# Substitutions in a minibinder against a Bacillota ankyrin repeat protein

The binder covers a patch of helices and adjoining loops on an ankyrin repeat domain-containing protein from Bacillota. Leucine, valine, alanine, proline and glycine make up much of this surface, with glutamates and lysines supplying most of its charge.

Target sequence: MINERKMAKELLNAVWNKETERIEELLDFGADPNWIFNGYPILLHAVYTRNVDAVLAFLEAGAYHTEEALGFALENGIGEVVAALAPKGIVPKKKEVEPVFGSFPSRYSPLDYHPKVIRS

The 88-residue starting binder: ESPEELNRRLLREILEKLDQLFATLTEEFFKAGISAKAFSRELMRAIFAILKDRAKDLPLSPESRRIISDKIDRKIEEFFEKLEKRDQ

A model of the two together, with the target as the first chain:
């Protein structure tokens, strides 16, 4: 088994560096597309970077925070992500515990790994 | 910043983000060739209704909320008119 903390750090770095091929490799090696970093699912980190290919890679790998992602993209004016998600019939999630307009964690750390949410 | 100044600033920021969002949506749908038939006004209105719900706790006056809602409705219609014209 590869060190999960090391893989999580590499995945987060690849997302913020917009390294789509590396993201795909890490997902193929078993990285969890639903990991949470600094209180946000990794999918939302990818949305913030505006990397549509990364967003789609996470969806293909089984990311399920899709309603949160669309809502986040709308609130932050990330139209390229809205254009990728909305035709798939995704409806944004109603606000429960969510970032506010233009808000994102003030501290970024690849070591702030949270337990993953697993459906299976 | 007073409540009135905050309301004006938030209104301005939201209107600017809406302009930016719709410009990007138009560009991306044109580049991808996404058909107006594959994506409906009703779906877009539902998406933006949820956006308005997510923003309900912002300190915005009823007038500012009406201005935002009216702009969303106008932008959705303009967006679909552009797609339909392209598709003809």
């Amino acid at each position: 088994m590869i060190n999960e903390r090391k893989m999580a750090k590499e995945l987060l770095n690849a997302v913020w560096n917009k390294e789509t091929e590396r993201i795909e490799e890490l997902l193929d090696f078993g990285a969890d597309p639903n990991w949470i970093f600094n209180g946000y699912p990794i999918l939302l980190h990818a949305v913030y970077t505006r990397n549509v290919d990364a967003v789609l890679a996470f969806l293909e790998a089984g990311a399920y925070h899709t309603e949160e992602a669309l809502g986040f993209a709308l609130e932050n004016g990330i139209g390229e992500v809205v254009a990728a998600l909305a035709p798939k019939g995704i409806v944004p999630k109603k606000k429960e515990v969510e970032p506010v307009f233009g808000s994102f964690p003030s501290r970024y750390s690849p070591l702030d790994y949270h337990p993953k949410v697993i459906r299976s | 910043e007073s409540p009135e100044e905050l309301n004006r600033r938030l209104l301005r920021e939201i209107l600017e983000k809406l302009d930016q969002l719709f410009a990007t949506l138009t560009e991306e749908f044109f580049k991808a060739g996404i058909s107006a038939k594959a994506f409906s006004r009703e779906l877009m209105r539902a998406i933006f209704a949820i956006l308005k719900d997510r923003a309900k706790d912002l300190p915005l006056s009823p007038e500012s909320r009406r201005i935002i809602s009216d702009k969303i409705d106008r932008k959705i219609e303009e967006f679909f008119e552009k797609l339909e014209k392209r598709d003809q």

The binder's first helix lies over target Gly77, Gly79, Glu80, Val82 and Ala83. A binder loop meets target Ala86 and Pro87, and the second helix runs past target Leu74, Glu75 and Pro92. All structures and binding effects here are computed, not measured. Each candidate is built from, and compared with, the best design so far.

## Ala32 to Lys

Grafting Ala32 to Lys onto the starting design leaves its predicted grip about the same. The alanine, on the first helix, has no steady target contact, and the longer lysine only grazes target Val52. The starting design stays.

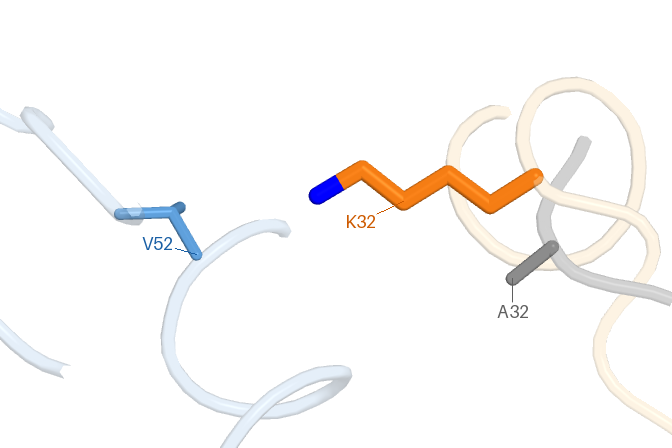
Ala32 to Lys near target Val52, with the old side chain gray, the new one orange and target residues blue. Each close-up shows one of several predicted models, with close polar atoms joined by dashes; the text counts only contacts that most of the models share.

## Asp53 to Tyr and Arg54 to Thr

Versus the starting design, Asp53 to Tyr with Arg54 to Thr is predicted to bind worse. Binder Asp53 only brushes target Lys94, but Arg54 forms salt bridges with target Glu75 and Glu98, which threonine cannot do. That is a plausible cost, though the candidate cannot be placed reliably on the target and the two effects cannot be separated.

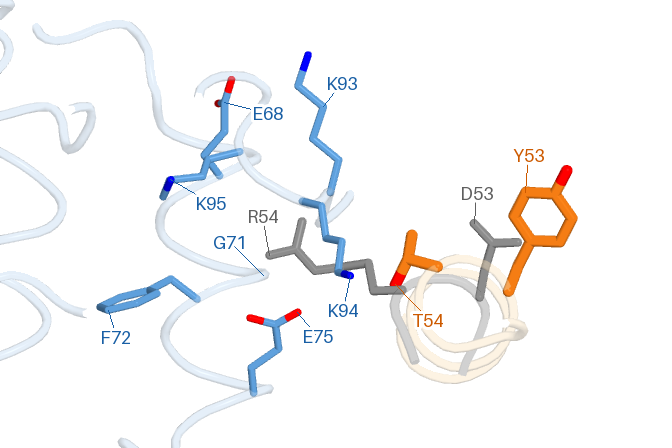
Asp53 to Tyr and Arg54 to Thr, with target residues including Gly71, Glu75, Lys94 and Lys95.

## Ala32 to Lys and Phe39 to Val

For Ala32 to Lys with Phe39 to Val, the prediction is improved binding. Valine keeps the phenylalanine's contacts with target Ala86 and Pro87, and neighboring binder Ala38 now reaches Pro87 too, although binder Leu51 loses target Glu75. Lys32 again only skims target Val52. Since the lysine made little difference alone, the likelier cause is a smaller side chain letting the loop settle. Both substitutions are carried forward.

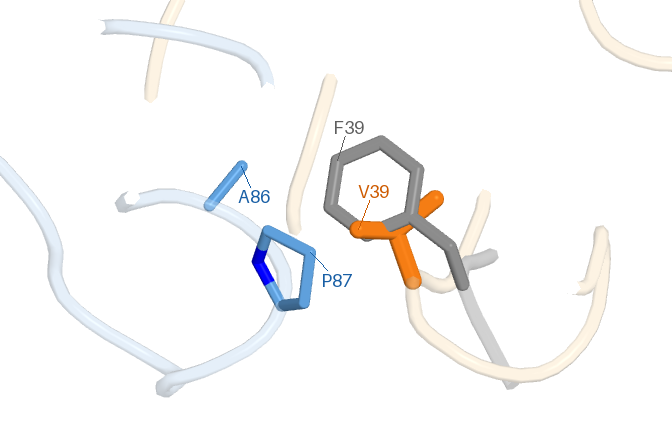
Phe39 to Val beside target Ala86 and Pro87.

## Ile47 to Tyr

Once Ile47 to Tyr is introduced, the design becomes a weaker predicted binder. The isoleucine, on the second helix, nestles among target Leu70, Leu74, Ala86 and Pro92. Tyrosine adds a hydrogen bond to the backbone of target Ile90 but gives up Leu74, the binder shifts, and its Val39 leaves target Pro87. The new bond apparently does not pay for accommodating the ring, so Ile47 stays.

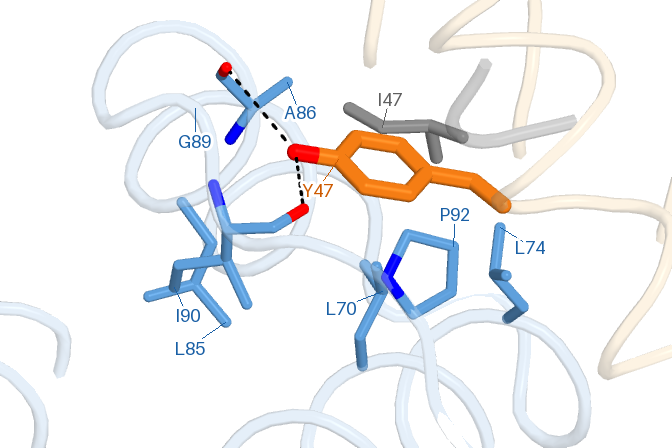
Ile47 to Tyr among target Leu70, Leu74, Ala86, Ile90 and Pro92.

## Leu43 to Gln

The Leu43 to Gln candidate behaves as a greatly improved binder in the model. Leucine rests against target Gly89, whereas glutamine makes only glancing contact with Gly89 and Ala86, and binder Leu51 regains target Glu75. These small changes do not explain so large a gain. Possibly a polar side chain is more comfortable beside this target loop. Gln43 is carried forward.

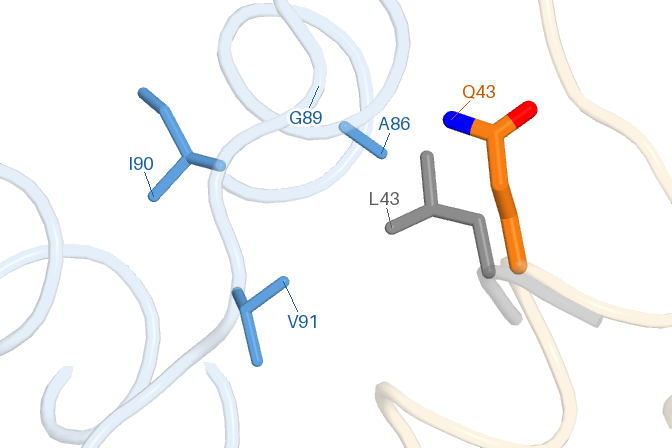
Leu43 to Gln near target Ala86, Gly89, Ile90 and Val91.

## Leu21 to Ile

Within the binder, Leu21 to Ile does not appreciably alter predicted affinity. Isoleucine keeps the contact with target Gly77 and adds Leu74. The binder shifts, trading contacts as it goes: its Ile50 gains target Leu70 and Ile90, while its Ile47 and Ile50 both lose target Pro92. The exchanges seem to cancel, and Leu21 stays.

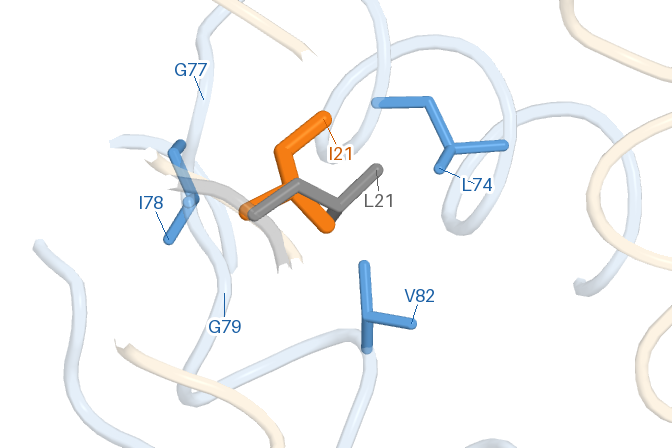
Leu21 to Ile near target Leu74, Gly77 and Val82.

## Thr24 to Asn and Glu28 to Met

Putting Thr24 to Asn and Glu28 to Met on the best design so far sharply loosens its predicted grip. Threonine hydrogen-bonds to the backbone of target Gly79, while asparagine bonds to target Glu80 instead. Methionine keeps the glutamate's contacts with target Glu80 and Ala83, and binder Ile47 loses target Pro92. The missing backbone bond is a reasonable suspect, but either substitution could be responsible.

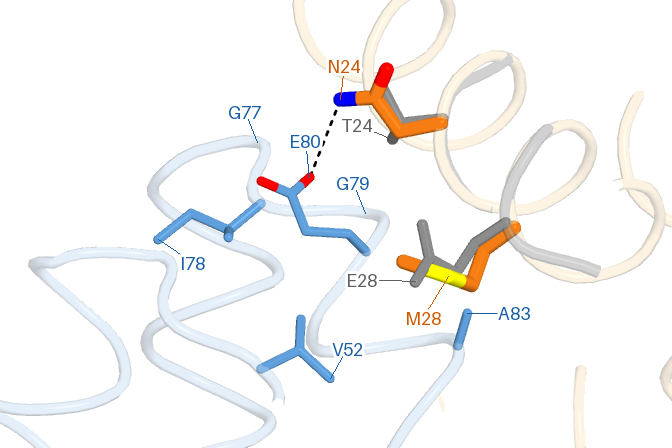
Thr24 to Asn and Glu28 to Met over target Gly79, Glu80 and Ala83.

## Val39 to Phe

Versus the best design so far, Val39 to Phe is expected to bind worse. The restored ring touches target Pro87 but not Ala86, and binder Ala38 comes away from Pro87. This reversal isolates position 39 and supports the idea that the compact valine seats the loop better.

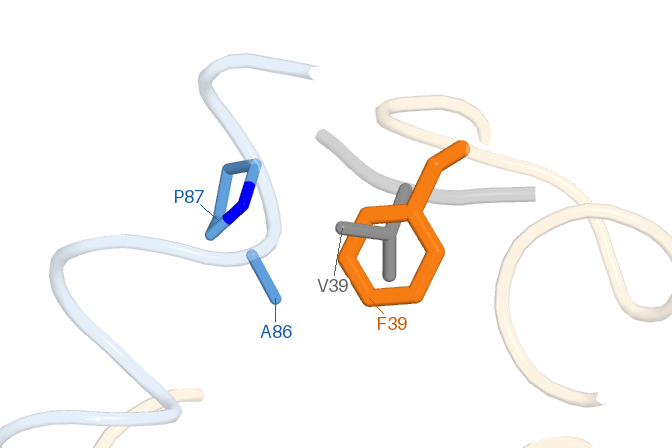
Val39 to Phe beside target Ala86 and Pro87.

## Leu21 to Glu

For Leu21 to Glu, the computed verdict is much weaker binding. Both side chains touch target Gly77, and the only contact lost is between binder Ile50 and target Lys94, so contacts explain little. The likely cost is taking a carboxylate partly out of water with no positive partner to compensate.

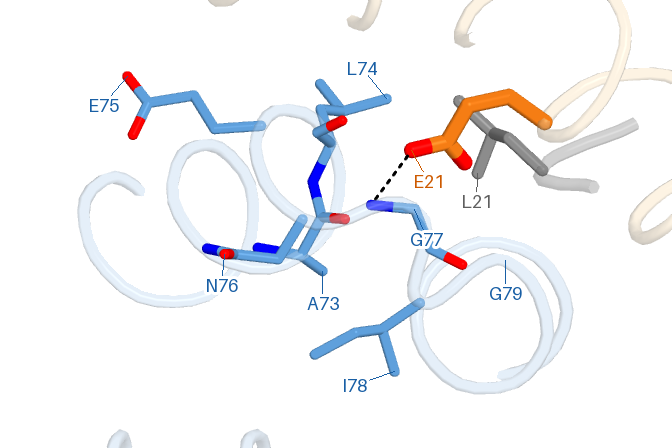
Leu21 to Glu near target Leu74, Glu75, Asn76 and Gly77.

## Leu51 to Phe

With Leu51 to Phe in place, the binder is predicted to be neither tighter nor weaker. Phenylalanine keeps target Leu74 and loses Glu75, while binder Lys17 and Arg54 pick up target Glu75 and Gly71, respectively. Either hydrophobic side chain seems adequate, and the leucine stays.

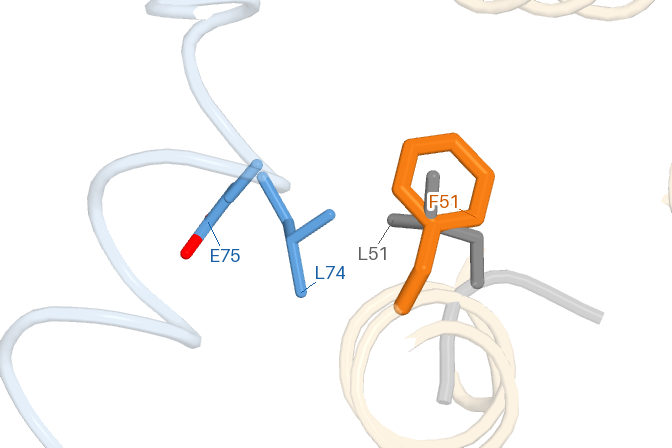
Leu51 to Phe beside target Leu74 and Glu75.

## Phe48 to Tyr

The Phe48 to Tyr candidate is modelled as a severely compromised binder. Both rings lie against target Leu74. Binder Gln43 gains a hydrogen bond to the backbone of target Ala86, while binder Ile47 loses its contact there. That hardly accounts for the size of the drop, but the added hydroxyl may sit where it has no good partner.

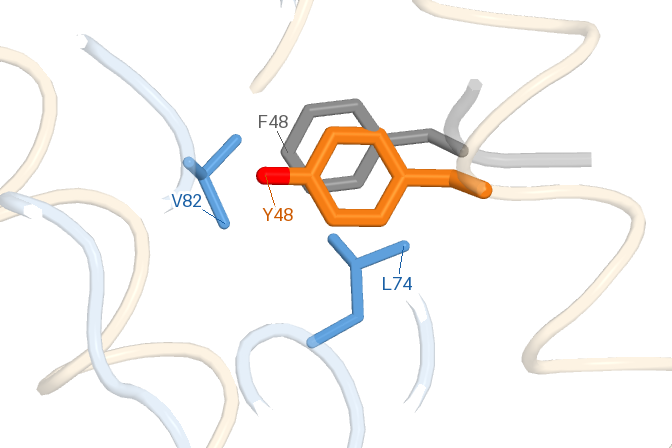
Phe48 to Tyr near target Leu74 and Val82.

## Ala38 to Val

In the binder's loop, Ala38 to Val leaves computed affinity essentially unaltered. Either residue meets target Pro87. Binder Val39 loses that proline while binder Ile50 gains target Leu74, so the extra bulk appears only to redistribute contacts. Ala38 stays.

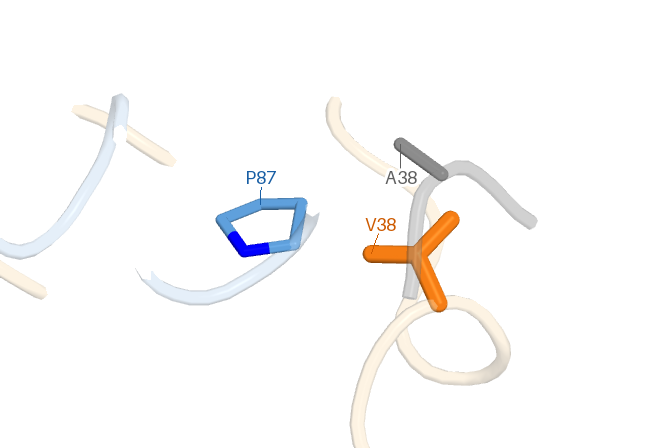
Ala38 to Val beside target Pro87.

## Thr24 to Asn and Ile47 to Trp

Adding Thr24 to Asn and Ile47 to Trp greatly loosens the modelled grip. Asparagine loses the backbone hydrogen bond to target Gly79 and scarcely reaches the surface. Tryptophan retains target Leu74 and Pro92 but drops Leu70 and Ala86. Both helices thus lose contacts, and neither substitution can take the blame alone.

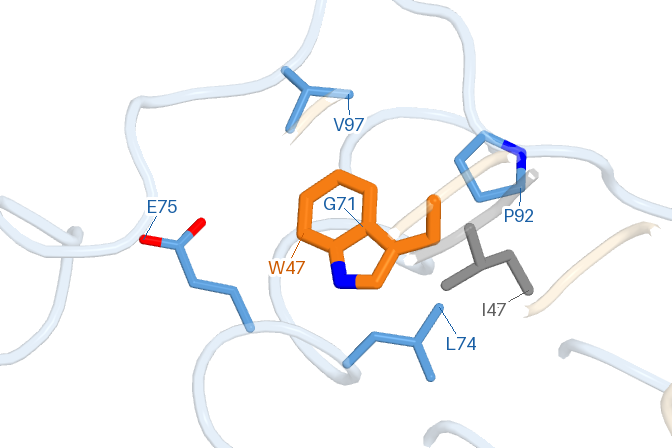
Ile47 to Trp near target Gly71, Leu74, Glu75 and Pro92, with the old binder laid onto the new pose.

## Gln43 to Glu

Against the best design so far, Gln43 to Glu is predicted to bind about equally well. Glutamine's faint contacts with target Ala86 and Gly89 disappear, and binder Val39 loses target Pro87. Since glutamate does as well with no steady contact, the earlier gain may have come mainly from removing leucine. Gln43 stays.

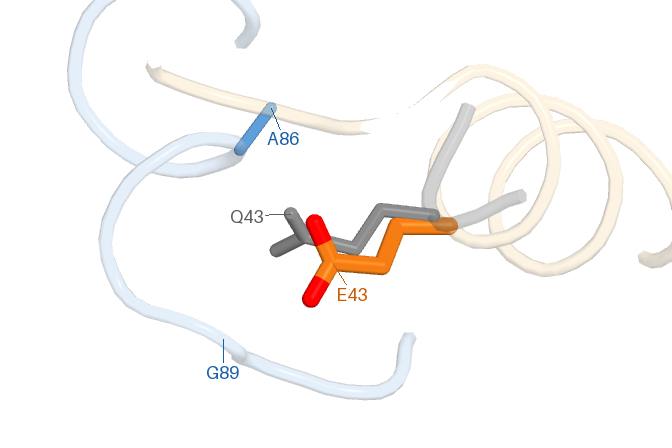
Gln43 to Glu near target Ala86 and Gly89.

## Leu25 to Asp

For Leu25 to Asp, the prediction is far weaker binding. Leucine covers target Gly79, Val82 and Ala83, and aspartate holds none of them. The binder shifts, and its Thr24 and Glu28 lose their packing too. A short, charged side chain appears unable to anchor the first helix on this nonpolar patch.

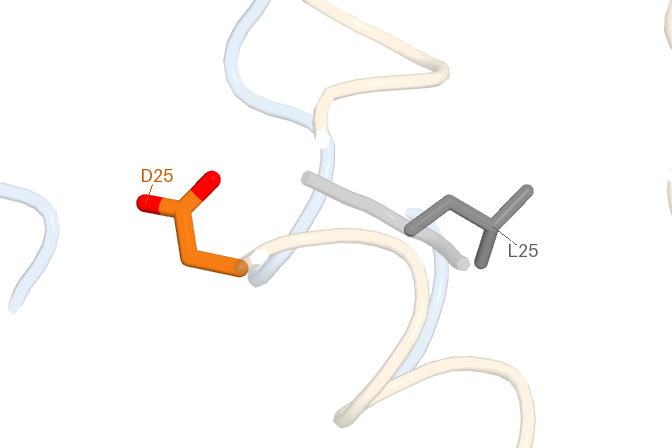
Leu25 to Asp, with the old binder laid onto the new pose and no target residue close enough to draw.

## Glu28 to Asn

Once Glu28 to Asn is made, expected binding is neither tighter nor weaker. Asparagine touches target Glu80 and Ala83 just as glutamate does, suggesting that negative charge matters little at this position. Glu28 stays.

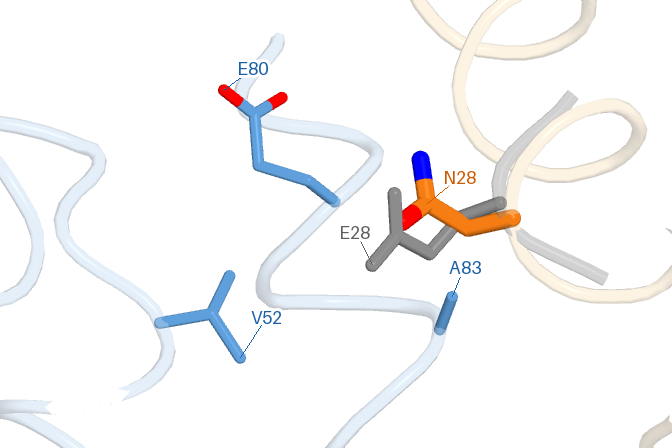
Glu28 to Asn near target Val52, Glu80 and Ala83.

## Ile50 to Phe

The Ile50 to Phe candidate comes out as an improved binder in the prediction. Phenylalanine keeps the isoleucine's contacts with target Pro92, Lys93 and Lys94 and extends to Gly71, Leu74 and Glu75. The ring probably helps by spanning the target's loop and helix without costing contacts elsewhere. Phe50 is carried forward.

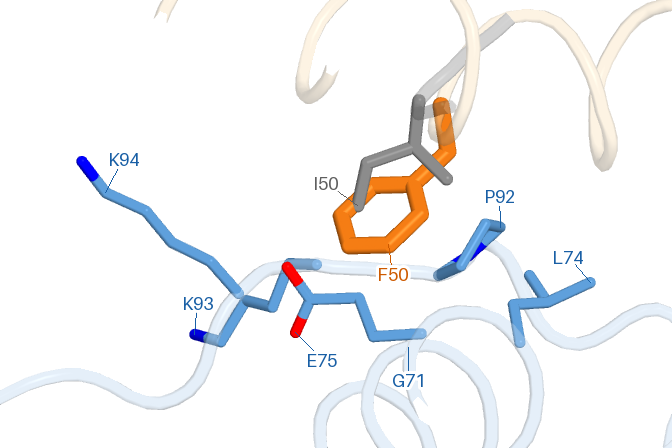
Ile50 to Phe among target Gly71, Leu74, Glu75, Pro92, Lys93 and Lys94.

## Thr24 to Tyr

Within the binder, Thr24 to Tyr greatly decreases predicted affinity. Tyrosine still lies on target Gly79 but loses the backbone hydrogen bond. Binder Leu21, Leu25 and Ile47 also lose target Gly77, Gly79 and Ala86, respectively. Glycines allow a helix to approach closely, and the large ring may prop the surfaces apart.

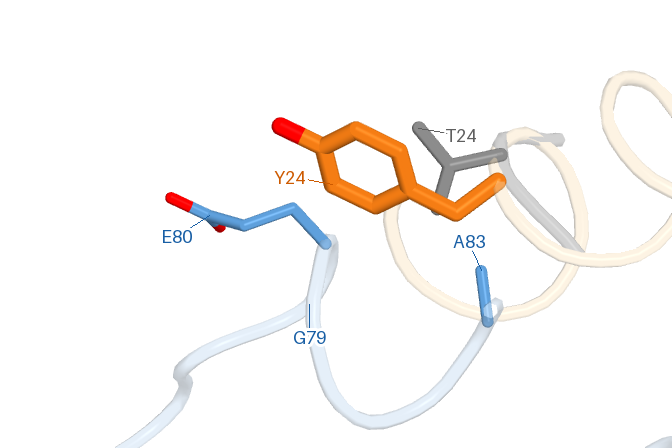
Thr24 to Tyr near target Gly79, Glu80 and Ala83, with the old binder laid onto the new pose.

## Leu21 to Glu with Phe50 present

Grafting Leu21 to Glu onto the design that now carries Phe50 sharply loosens its predicted grip. Glutamate touches target Leu74 and Gly77 just as leucine does, which again suggests a penalty for charge in a nonpolar setting. Leu21 stays.

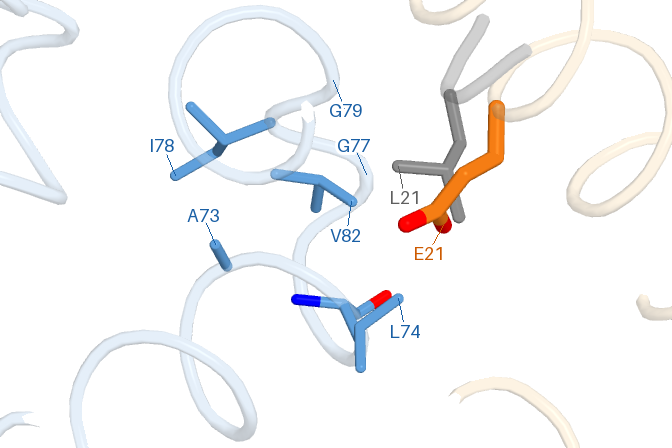
Leu21 to Glu near target Leu74, Gly77 and Val82.

## The final design and what the target favors

The best design overall combines Ala32 to Lys, Phe39 to Val, Leu43 to Gln and Ile50 to Phe. It is predicted to bind far better than the start, and its interface is modelled with confidence.

Final sequence: ESPEELNRRLLREILEKLDQLFATLTEEFFKKGISAKAVSREQMRAIFAFLKDRAKDLPLSPESRRIISDKIDRKIEEFFEKLEKRDQ

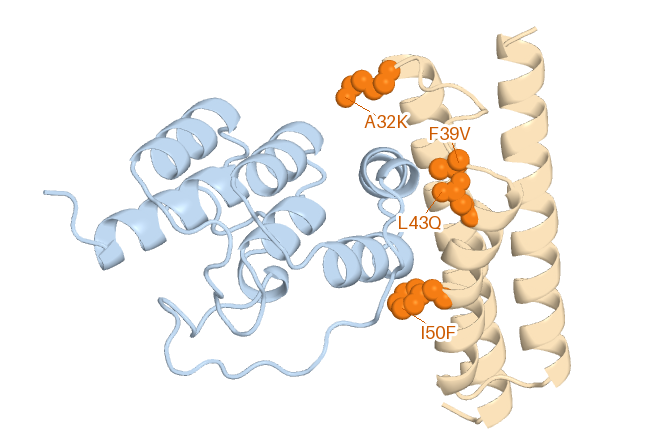
The final complex, with the target pale blue, the binder pale orange and side chains that differ from the start as orange spheres.

On the binder's first helix, the predictions favor leucine or isoleucine at 21, threonine at 24 to bond with the backbone of target Gly79, and leucine at 25 over target Val82 and Ala83. In the loop, they prefer valine to phenylalanine at 39. On the second helix, they favor Ile47, Phe48, Phe50 and either leucine or phenylalanine at 51, all gathered around target Leu74, with a polar residue in place of leucine at 43. Binder Arg54 seems worth keeping for its salt bridge to target Glu75, though it is never changed alone. Binder positions 28, 32 and 38 allow some variation.

The predictions argue against acids at binder positions 21 and 25, and against tyrosine at 24, 47 and 48. Added bulk is favored at 50, where the ring reaches new surface while the rest of the interface keeps its contacts.